The target was a PadR N-terminal domain-containing transcription regulator from the TACK group.

Target sequence: MVEIVRSFLNTINTIIILWLLSVKPRHGYEIMKEIERLTGVSLNPGVVYPFLHRLEEEGFALSRRVKEKNKTRRCYFLTAEGKRLFNRLRSLFKKRLRVFAESLMYNSRSE

Starting binder sequence: MTKEELIDLQLLVEFAVLAFLADDKESVKFYTEGALKVAAKYGYQPELAKQIKDSYKAGDEKKFFKALYKLGYILDKDIEKAEAAEQ

In silico complex, binder last:
């Protein structure tokens, strides 16, 4: 039970990561900071960075090393295929949320 | 399949895709098994469903992901067709 809930929350976090990358290129650190700001939950770097690497390996993201003063940081952005994946997910959620809202209104009227 | 049934199936498929990309093996199993049950119930894309099932059992991750992702793509197009027919 707890593991199923944890798996669902992890899936939601992957969607948030894709969304953040769809808005603009981001460093991994920025992604973790934004997720904490949006959800109130800090994600482990050991979760975020392997996912970003896998997105790159499968052709959904690219990365580039960028120098910022005395640091070199890796900046991630979506490929065309990554944007298509995110747009499918966004469309799917919009459609499902609409159906759910209609179901709640129907049940309220029928009871 | 109604549009709503296609959307439900697509949700399972796309969550399996995300779980695979996140290396979340338990979630991959959960969502893939759900997707295959729904696909079997409606006879939806039976050859592709067989490819997903067989590659998952064999541990062939490349074939598995390719087939799973393709099913998501086909579902997306079928949902678009269903939406167009409603207009």
């Amino acid at each position: 039970m707890v593991e199923i809930v944890r798996s669902f929350l992890n899936t939601i976090n992957t969607i948030i990561i894709l969304w953040l990358l769809s808005v603009k290129p981001r460093h991994g650190y920025e992604i973790m900071k934004e997720i904490e700001r949006l959800t109130g939950v800090s994600l482990n770097p050991g979760v975020v960075y392997p996912f970003l690497h896998r997105l790159e390996e499968e052709g959904f993201a690219l990365s580039r090393r960028v120098k910022e003063k005395n640091k070199t940081r890796r900046c991630y952005f979506l490929t065309a295929e990554g944007k298509r994946l995110f747009n499918r997910l966004r469309s799917l959620f919009k459609k499902r949320l609409r159906v759910f809202a209609e179901s709640l209104m129907y049940n309220s009227r029928s009871e | 399949m109604t549009k709503e049934e296609l959307i439900d199936l697509q949700l399972l498929v796309e969550f399996a895709v995300l779980a695979f990309l996140a290396d979340d093996k338990e979630s991959v199993k959960f969502y893939t098994e759900g997707a295959l049950k729904v696909a079997a119930k409606y006879g939806y894309q039976p050859e592709l469903a067989k490819q997903i099932k067989d590659s998952y059992k064999a541990g062939d991750e490349k074939k598995f992901f390719k087939a799973l992702y393709k099913l998501g793509y086909i579902l997306d197009k079928d949902i678009e067709k269903a939406e167009a027919a409603e207009q």

All structures and effects on binding described here were computed, and are plausible estimates rather than measurements.

## Variant 1: Q10G+E14Y

In the starting binder, the first incumbent, Gln10 rested on target Leu92, while Glu14 formed a salt bridge with target Arg88 and touched Leu89 and Leu92. The Q10G+E14Y variant was predicted to bind far worse and was discarded. No reliable complex emerged. Glycine may have loosened the first helix, although the salt bridge was also removed.

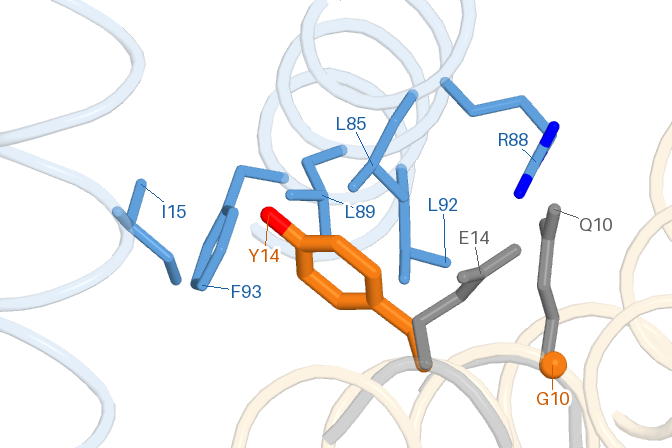
Q10G+E14Y laid onto the earlier pose near target Arg88, Leu89 and Leu92, with old side chains gray, new ones orange and target residues blue. In every panel, a dashed line is a polar contact in that particular model; only those that persist from model to model count as bonds in the text.

## Variant 2: I7M+L11R+V17Y

Binder Ile7 lay against target Leu92, Lys95 and Arg96, with Leu11 also on Leu92 and Val17 grazing target Leu85. I7M+L11R+V17Y was expected to weaken binding greatly and was rejected. The binder could not be placed with confidence, perhaps because arginine brought charge into a nonpolar contact.

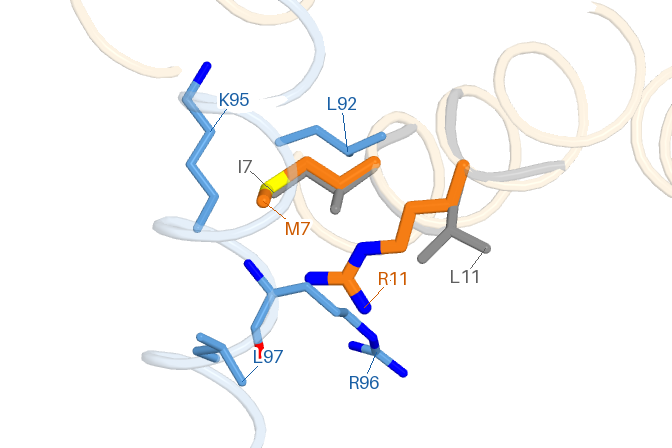
I7M and L11R laid onto the earlier pose near target Leu92, Lys95 and Arg96.

## Variant 3: F15H

Phe15, in the binder's first helix, contacted target Phe8, Thr11 and Phe93. As a result of F15H, predicted affinity increased, and this variant became the incumbent. His15 kept only Thr11, while binder Leu11 gained target Arg96 and binder Tyr69 gained target Leu85. A smaller, more polar ring may have suited the threonine and let the helices settle differently.

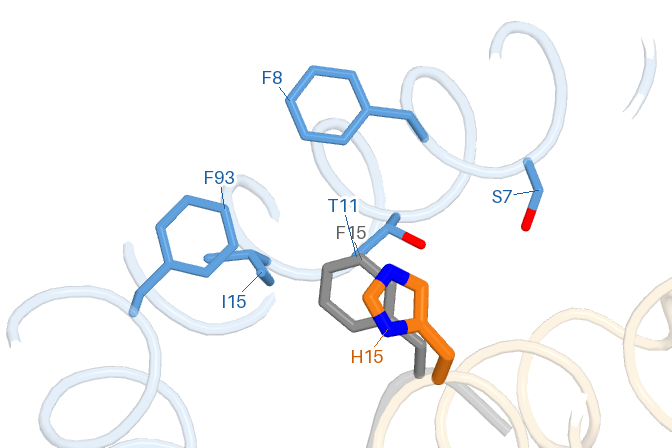
F15H beside target Phe8, Thr11 and Phe93.

## Variant 4: I7M+F65W

Binder Ile7 touched target Lys95 and Arg96, and Phe65, in the fourth helix, met target Glu58 and Phe60. The I7M+F65W variant was modelled as binding far worse and was dropped. Met7 exchanged Lys95 for a backbone hydrogen bond with Arg96, and Trp65 added a hydrogen bond to Glu58. These contacts did not explain the loss.

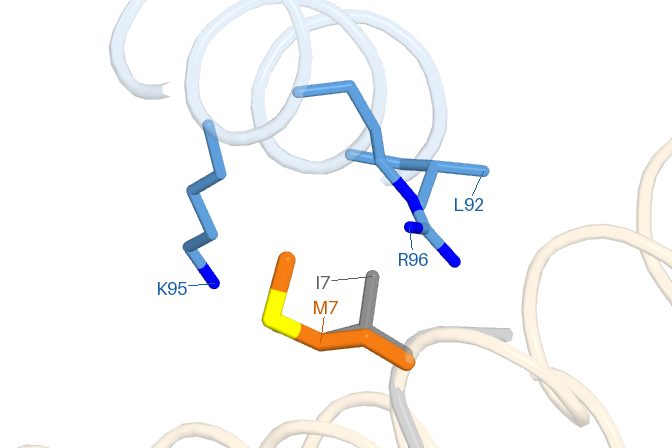
I7M beside target Leu92, Lys95 and Arg96.

## Variant 5: L11W+H15S+L18H

Along the binder's first helix, Leu11 met target Leu92 and Arg96, His15 met target Thr11, and Leu18 met target Ile15 and Leu89. L11W+H15S+L18H was expected to weaken binding severely, so the incumbent stayed. No dependable arrangement was found. Added bulk and polarity probably disrupted a largely hydrophobic face.

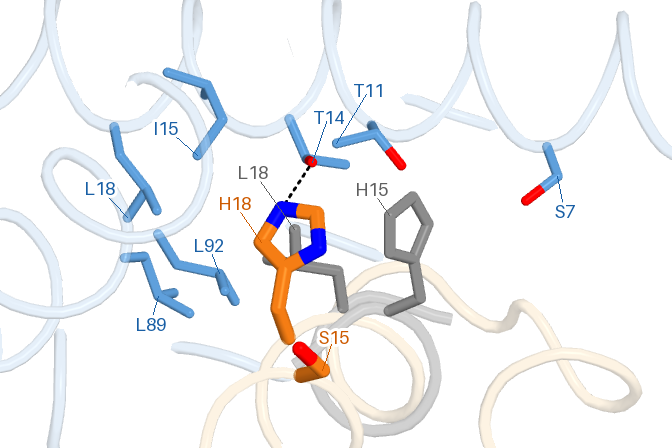
L18H and H15S near target Thr11, Ile15 and Leu89.

## Variant 6: H15L+F20W+Y69F

Binder His15 touched target Thr11, and Phe20 leaned on target Arg54 with a backbone hydrogen bond. Binder Tyr69 lay among target Phe60, Leu85 and Arg88, hydrogen-bonded to Glu81. With H15L+F20W+Y69F, computed affinity fell sharply, and the incumbent remained. The binding geometry became uncertain. Losing the tyrosine hydroxyl may have contributed, but no mutation was isolated.

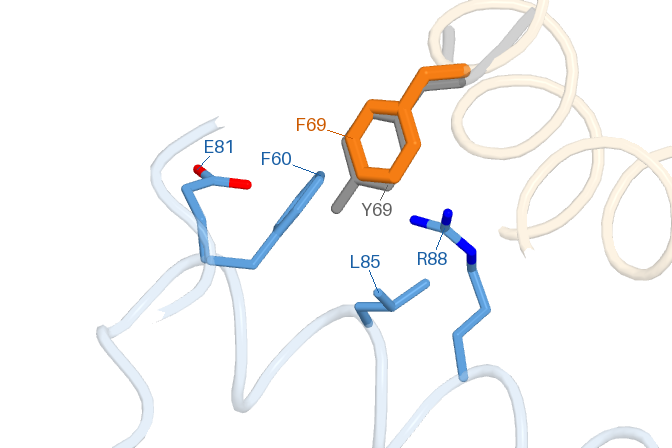
Y69F among target Phe60, Glu81, Leu85 and Arg88.

## Variant 7: Y69R+D76L

Binder Tyr69 and Asp76 both touched target Arg88, the tyrosine also covering Phe60, Glu81 and Leu85. The Y69R+D76L variant was predicted to bind much more weakly and was set aside. It gave no convincing complex, possibly because the new arginine was repelled by Arg88.

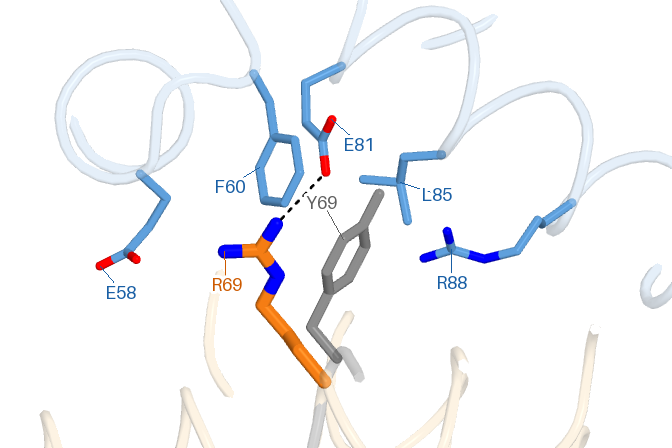
Y69R near target Phe60, Glu81 and Arg88.

## Variant 8: D8M+G72A

Binder Asp8 formed a salt bridge with target Arg96, and Gly72 just reached target Arg88. D8M+G72A was expected to weaken binding greatly and was not kept. Its contacts could not be assigned. Methionine could not replace the ion pair, and alanine may have crowded a tight space.

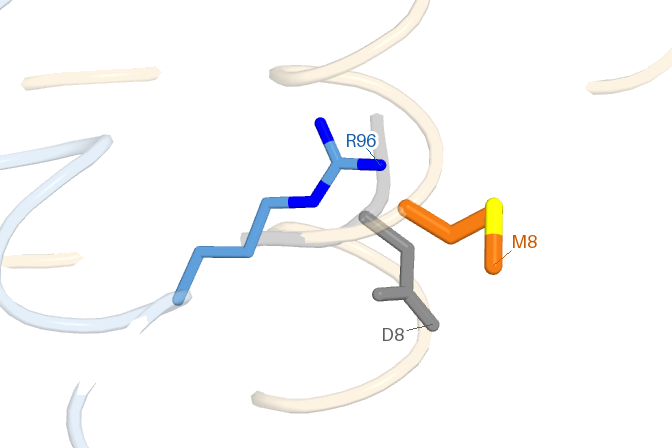
D8M beside target Arg96.

## Variant 9: E14K+Y31H+G72A

Binder Glu14 paired with target Arg88, which Gly72 brushed, while binder Tyr31 hydrogen-bonded to target Ser7. As a result of E14K+Y31H+G72A, predicted affinity dropped steeply, leaving the incumbent in place. No trustworthy placement emerged. Charge reversal beside Arg88 was a plausible contributor.

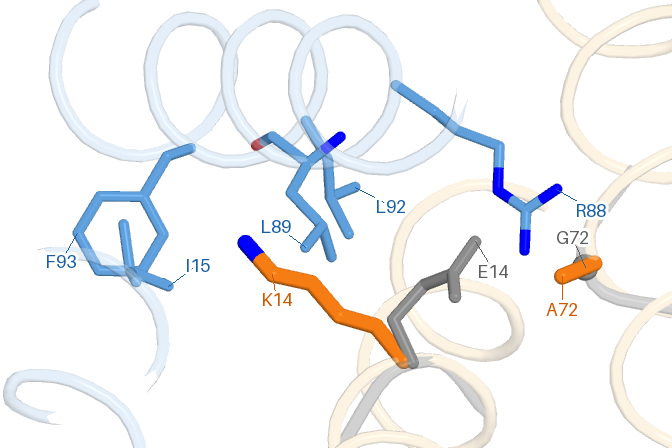
E14K and G72A laid onto the earlier pose near target Arg88, Leu89 and Leu92.

## Variant 10: L11Q+E26L+F30Y

Binder Leu11 touched target Leu92 and Arg96. In the second helix, Glu26 sat near the like-charged target Glu3, and Phe30 had no lasting partner. The L11Q+E26L+F30Y variant was predicted to bind worse and was rejected. Gln11 hydrogen-bonded to Arg96 but left Leu92, Leu26 rested on Glu3, and Tyr30 stayed unengaged. Binder Ile7 and His15 lost their contacts, suggesting that poorer packing outweighed any relief of repulsion.

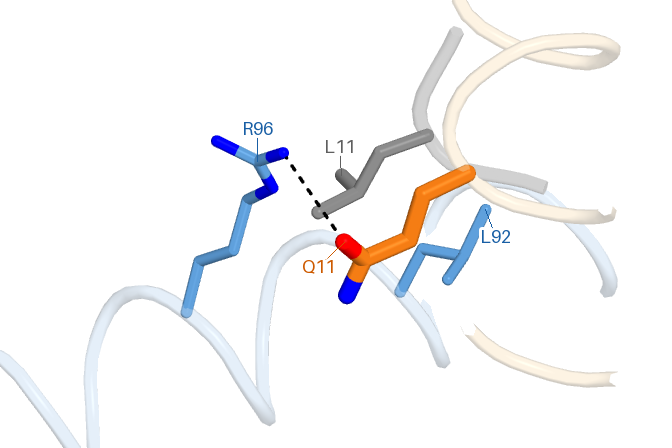
L11Q beside target Leu92 and Arg96.

## Variant 11: Y31T+D76W

Binder Tyr31 hydrogen-bonded to target Ser7, and Asp76 lay against target Arg88. Y31T+D76W was expected to weaken binding severely and was discarded. The binder shifted to a different pose, with Trp76 on target Arg6 and Leu9 and Thr31 disengaged. The large indole may have fitted poorly at the original site.

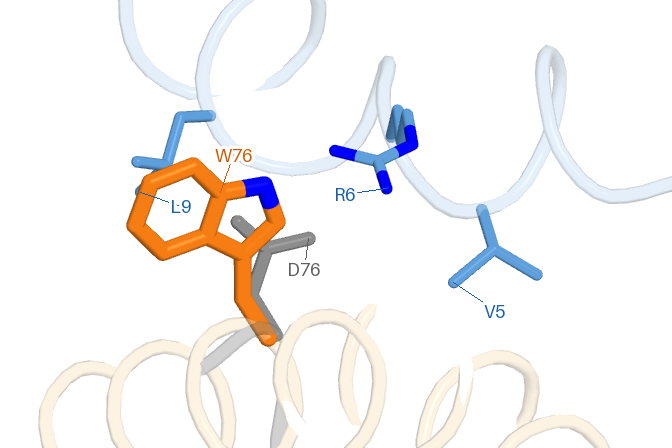
D76W near target Val5, Arg6 and Leu9, with the old binder laid onto the new pose.

## Variant 12: D76W

D76W alone replaced the same binder aspartate beside target Arg88. Computed affinity again decreased greatly, and the incumbent stood. No well-defined complex formed. Tryptophan was thus sufficient for a large predicted loss, probably through its rigid bulk.

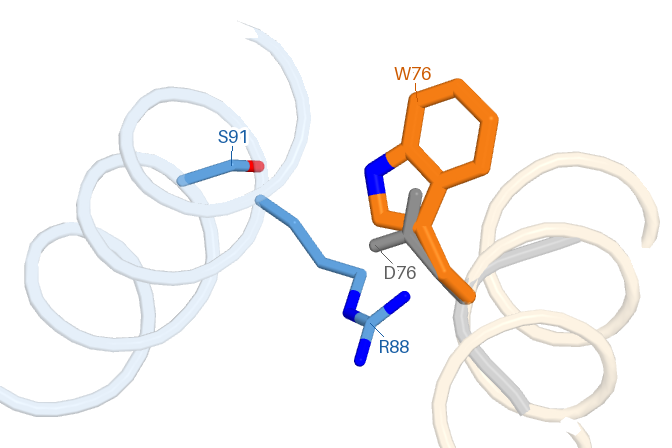
D76W laid onto the earlier pose near target Arg88 and Ser91.

## Variant 13: L21E

Binder Leu21 nestled among target Phe51, Arg54, Leu55, Glu58 and Phe60. The L21E variant was modelled as binding far worse and was dropped. It could not be reliably positioned. Burying a carboxylate in a largely nonpolar pocket, next to Glu58, was the likely penalty.

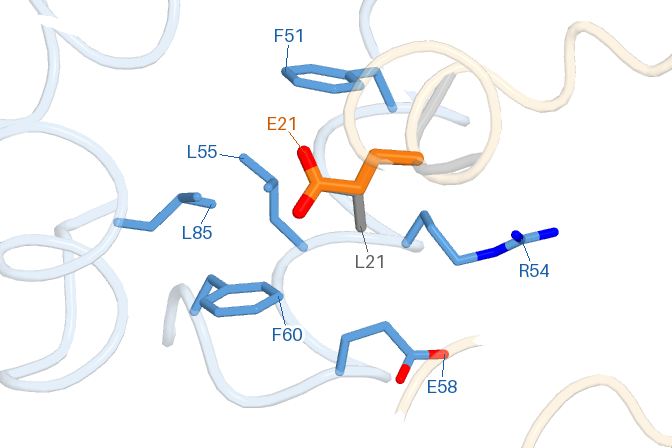
L21E laid onto the earlier pose among target Phe51, Leu55, Glu58 and Phe60.

## Variant 14: V17S+F20Q+F30Y

Binder Val17 grazed target Leu85, Phe20 lay on target Arg54, and Phe30 made no persistent contact. V17S+F20Q+F30Y was expected to weaken binding greatly and was not retained. Gln20 preserved the backbone hydrogen bond with Arg54 but lost the packing, and neither Ser17 nor Tyr30 engaged the target. Removing nonpolar surface may have compromised both the interface and the binder's fold.

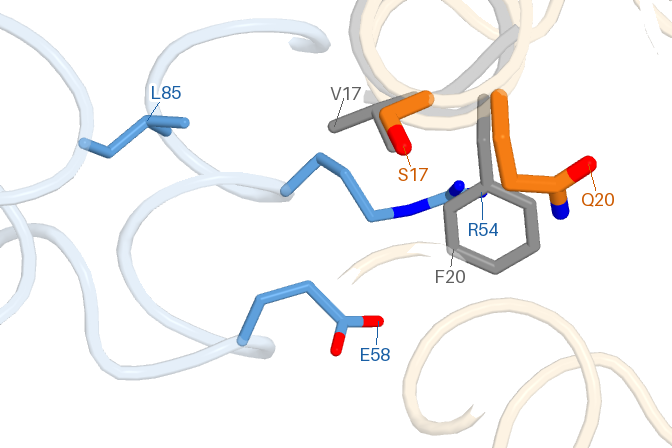
F20Q and V17S near target Arg54, Glu58 and Leu85.

## Variant 15: E26K+Y73D+D76M

Binder Glu26 faced target Glu3, while Tyr73 skimmed target Arg88 and Asp76 rested on it. As a result of E26K+Y73D+D76M, predicted affinity increased, and all three mutations joined F15H in the incumbent. Lys26 formed a salt bridge with Glu3, Asp73 formed another with Arg88, and Met76 lay along that arginine. Better charge complementarity probably helped, although the individual contributions were not separated.

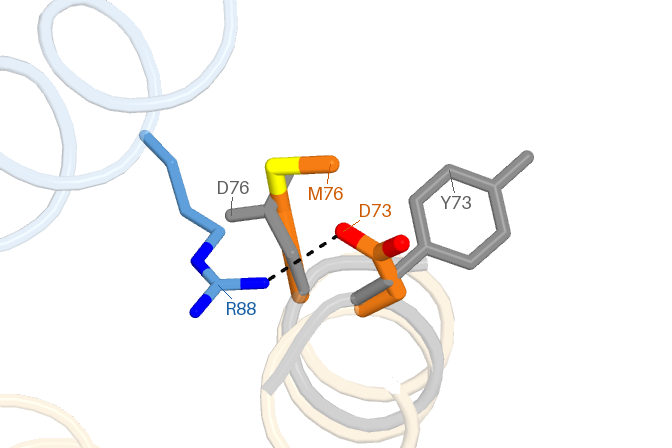
D76M and Y73D around target Arg88.

## Variant 16: Q10A+E14Y

Binder Gln10 still touched target Leu92, and Glu14 still paired with target Arg88 beside Leu89 and Leu92. The Q10A+E14Y variant was predicted to bind better and became the incumbent. Ala10 retained Leu92, while Tyr14 spread across target Leu85, Arg88, Leu89 and Leu92 and hydrogen-bonded to the arginine.

The same tyrosine had fared badly alongside Q10G. Alanine favors a helix more than glycine does, and binder Asp73 now offered Arg88 another counter-charge. Either difference could have accounted for the reversal.

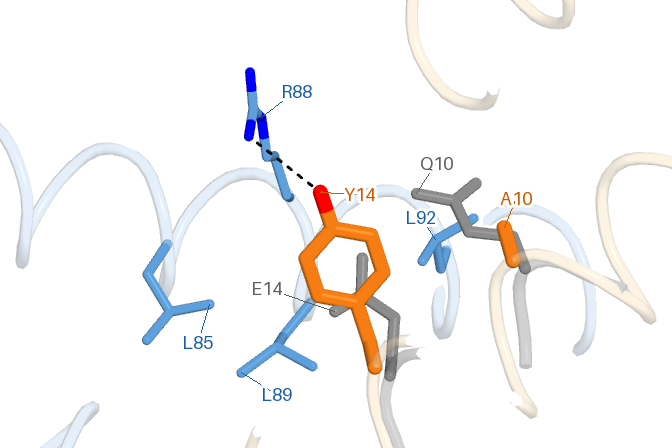
Q10A+E14Y against target Leu85, Arg88, Leu89 and Leu92.

## Variant 17: I7E+V17P+D73E

Binder Ile7 touched target Lys95, Val17 brushed target Leu85, and Asp73 paired with target Arg88. I7E+V17P+D73E was expected to weaken binding severely and was rejected. No credible complex was obtained. Proline, lacking a backbone amide hydrogen, may have distorted the first helix.

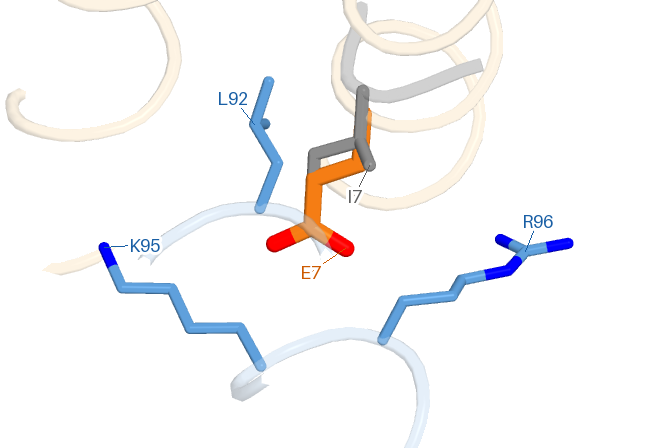
I7E near target Leu92, Lys95 and Arg96.

## The resulting binder

The best design was variant 16, which carried Q10A+E14Y+F15H+E26K+Y73D+D76M and was predicted to bind far better than the starting binder.

Final sequence: MTKEELIDLALLVYHAVLAFLADDKKSVKFYTEGALKVAAKYGYQPELAKQIKDSYKAGDEKKFFKALYKLGDILMKDIEKAEAAEQ

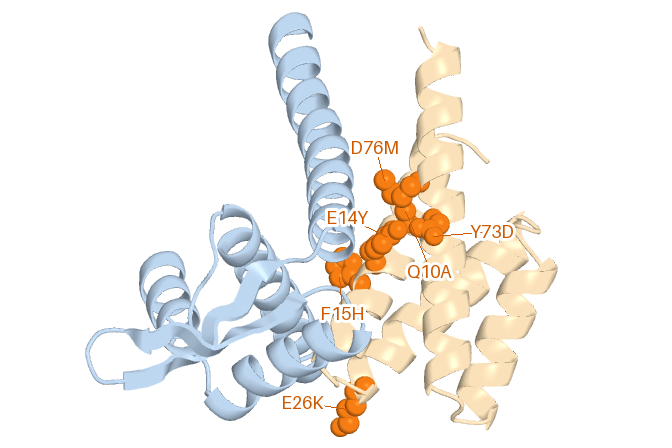
The final complex, with the target pale blue, the binder pale orange and the mutated side chains as orange spheres.

The predictions favored an intact first helix presenting a mostly nonpolar face. Binder Ala10 and Leu11 covered target Leu92, Leu18 met target Ile15 and Leu89, and Leu21 filled the pocket between target Phe51 and Phe60. Tyrosine suited position 14 in the company of Ala10 and Asp73, and histidine was preferred to phenylalanine at 15. From the fourth helix, aromatic Phe65 and Tyr69 covered target Phe60, and flexible Met76 reached target Arg88 and Leu92.

Around this core, the favored design supplied complementary polar groups: binder Glu4 and Asp8 for target Arg96, Asp23 for target Arg54, Asp73 for target Arg88, Glu83 for target Lys95, Lys26 for target Glu3, and Ser27 and Tyr31 for target Ser7.

The predictions argued most directly against glutamate at binder position 21 and tryptophan at 76. Less certainly, since these appeared only in combinations, they disfavored glycine or proline within the first helix, polar replacements at 11, 18 and 20, and positive charge facing target Arg88.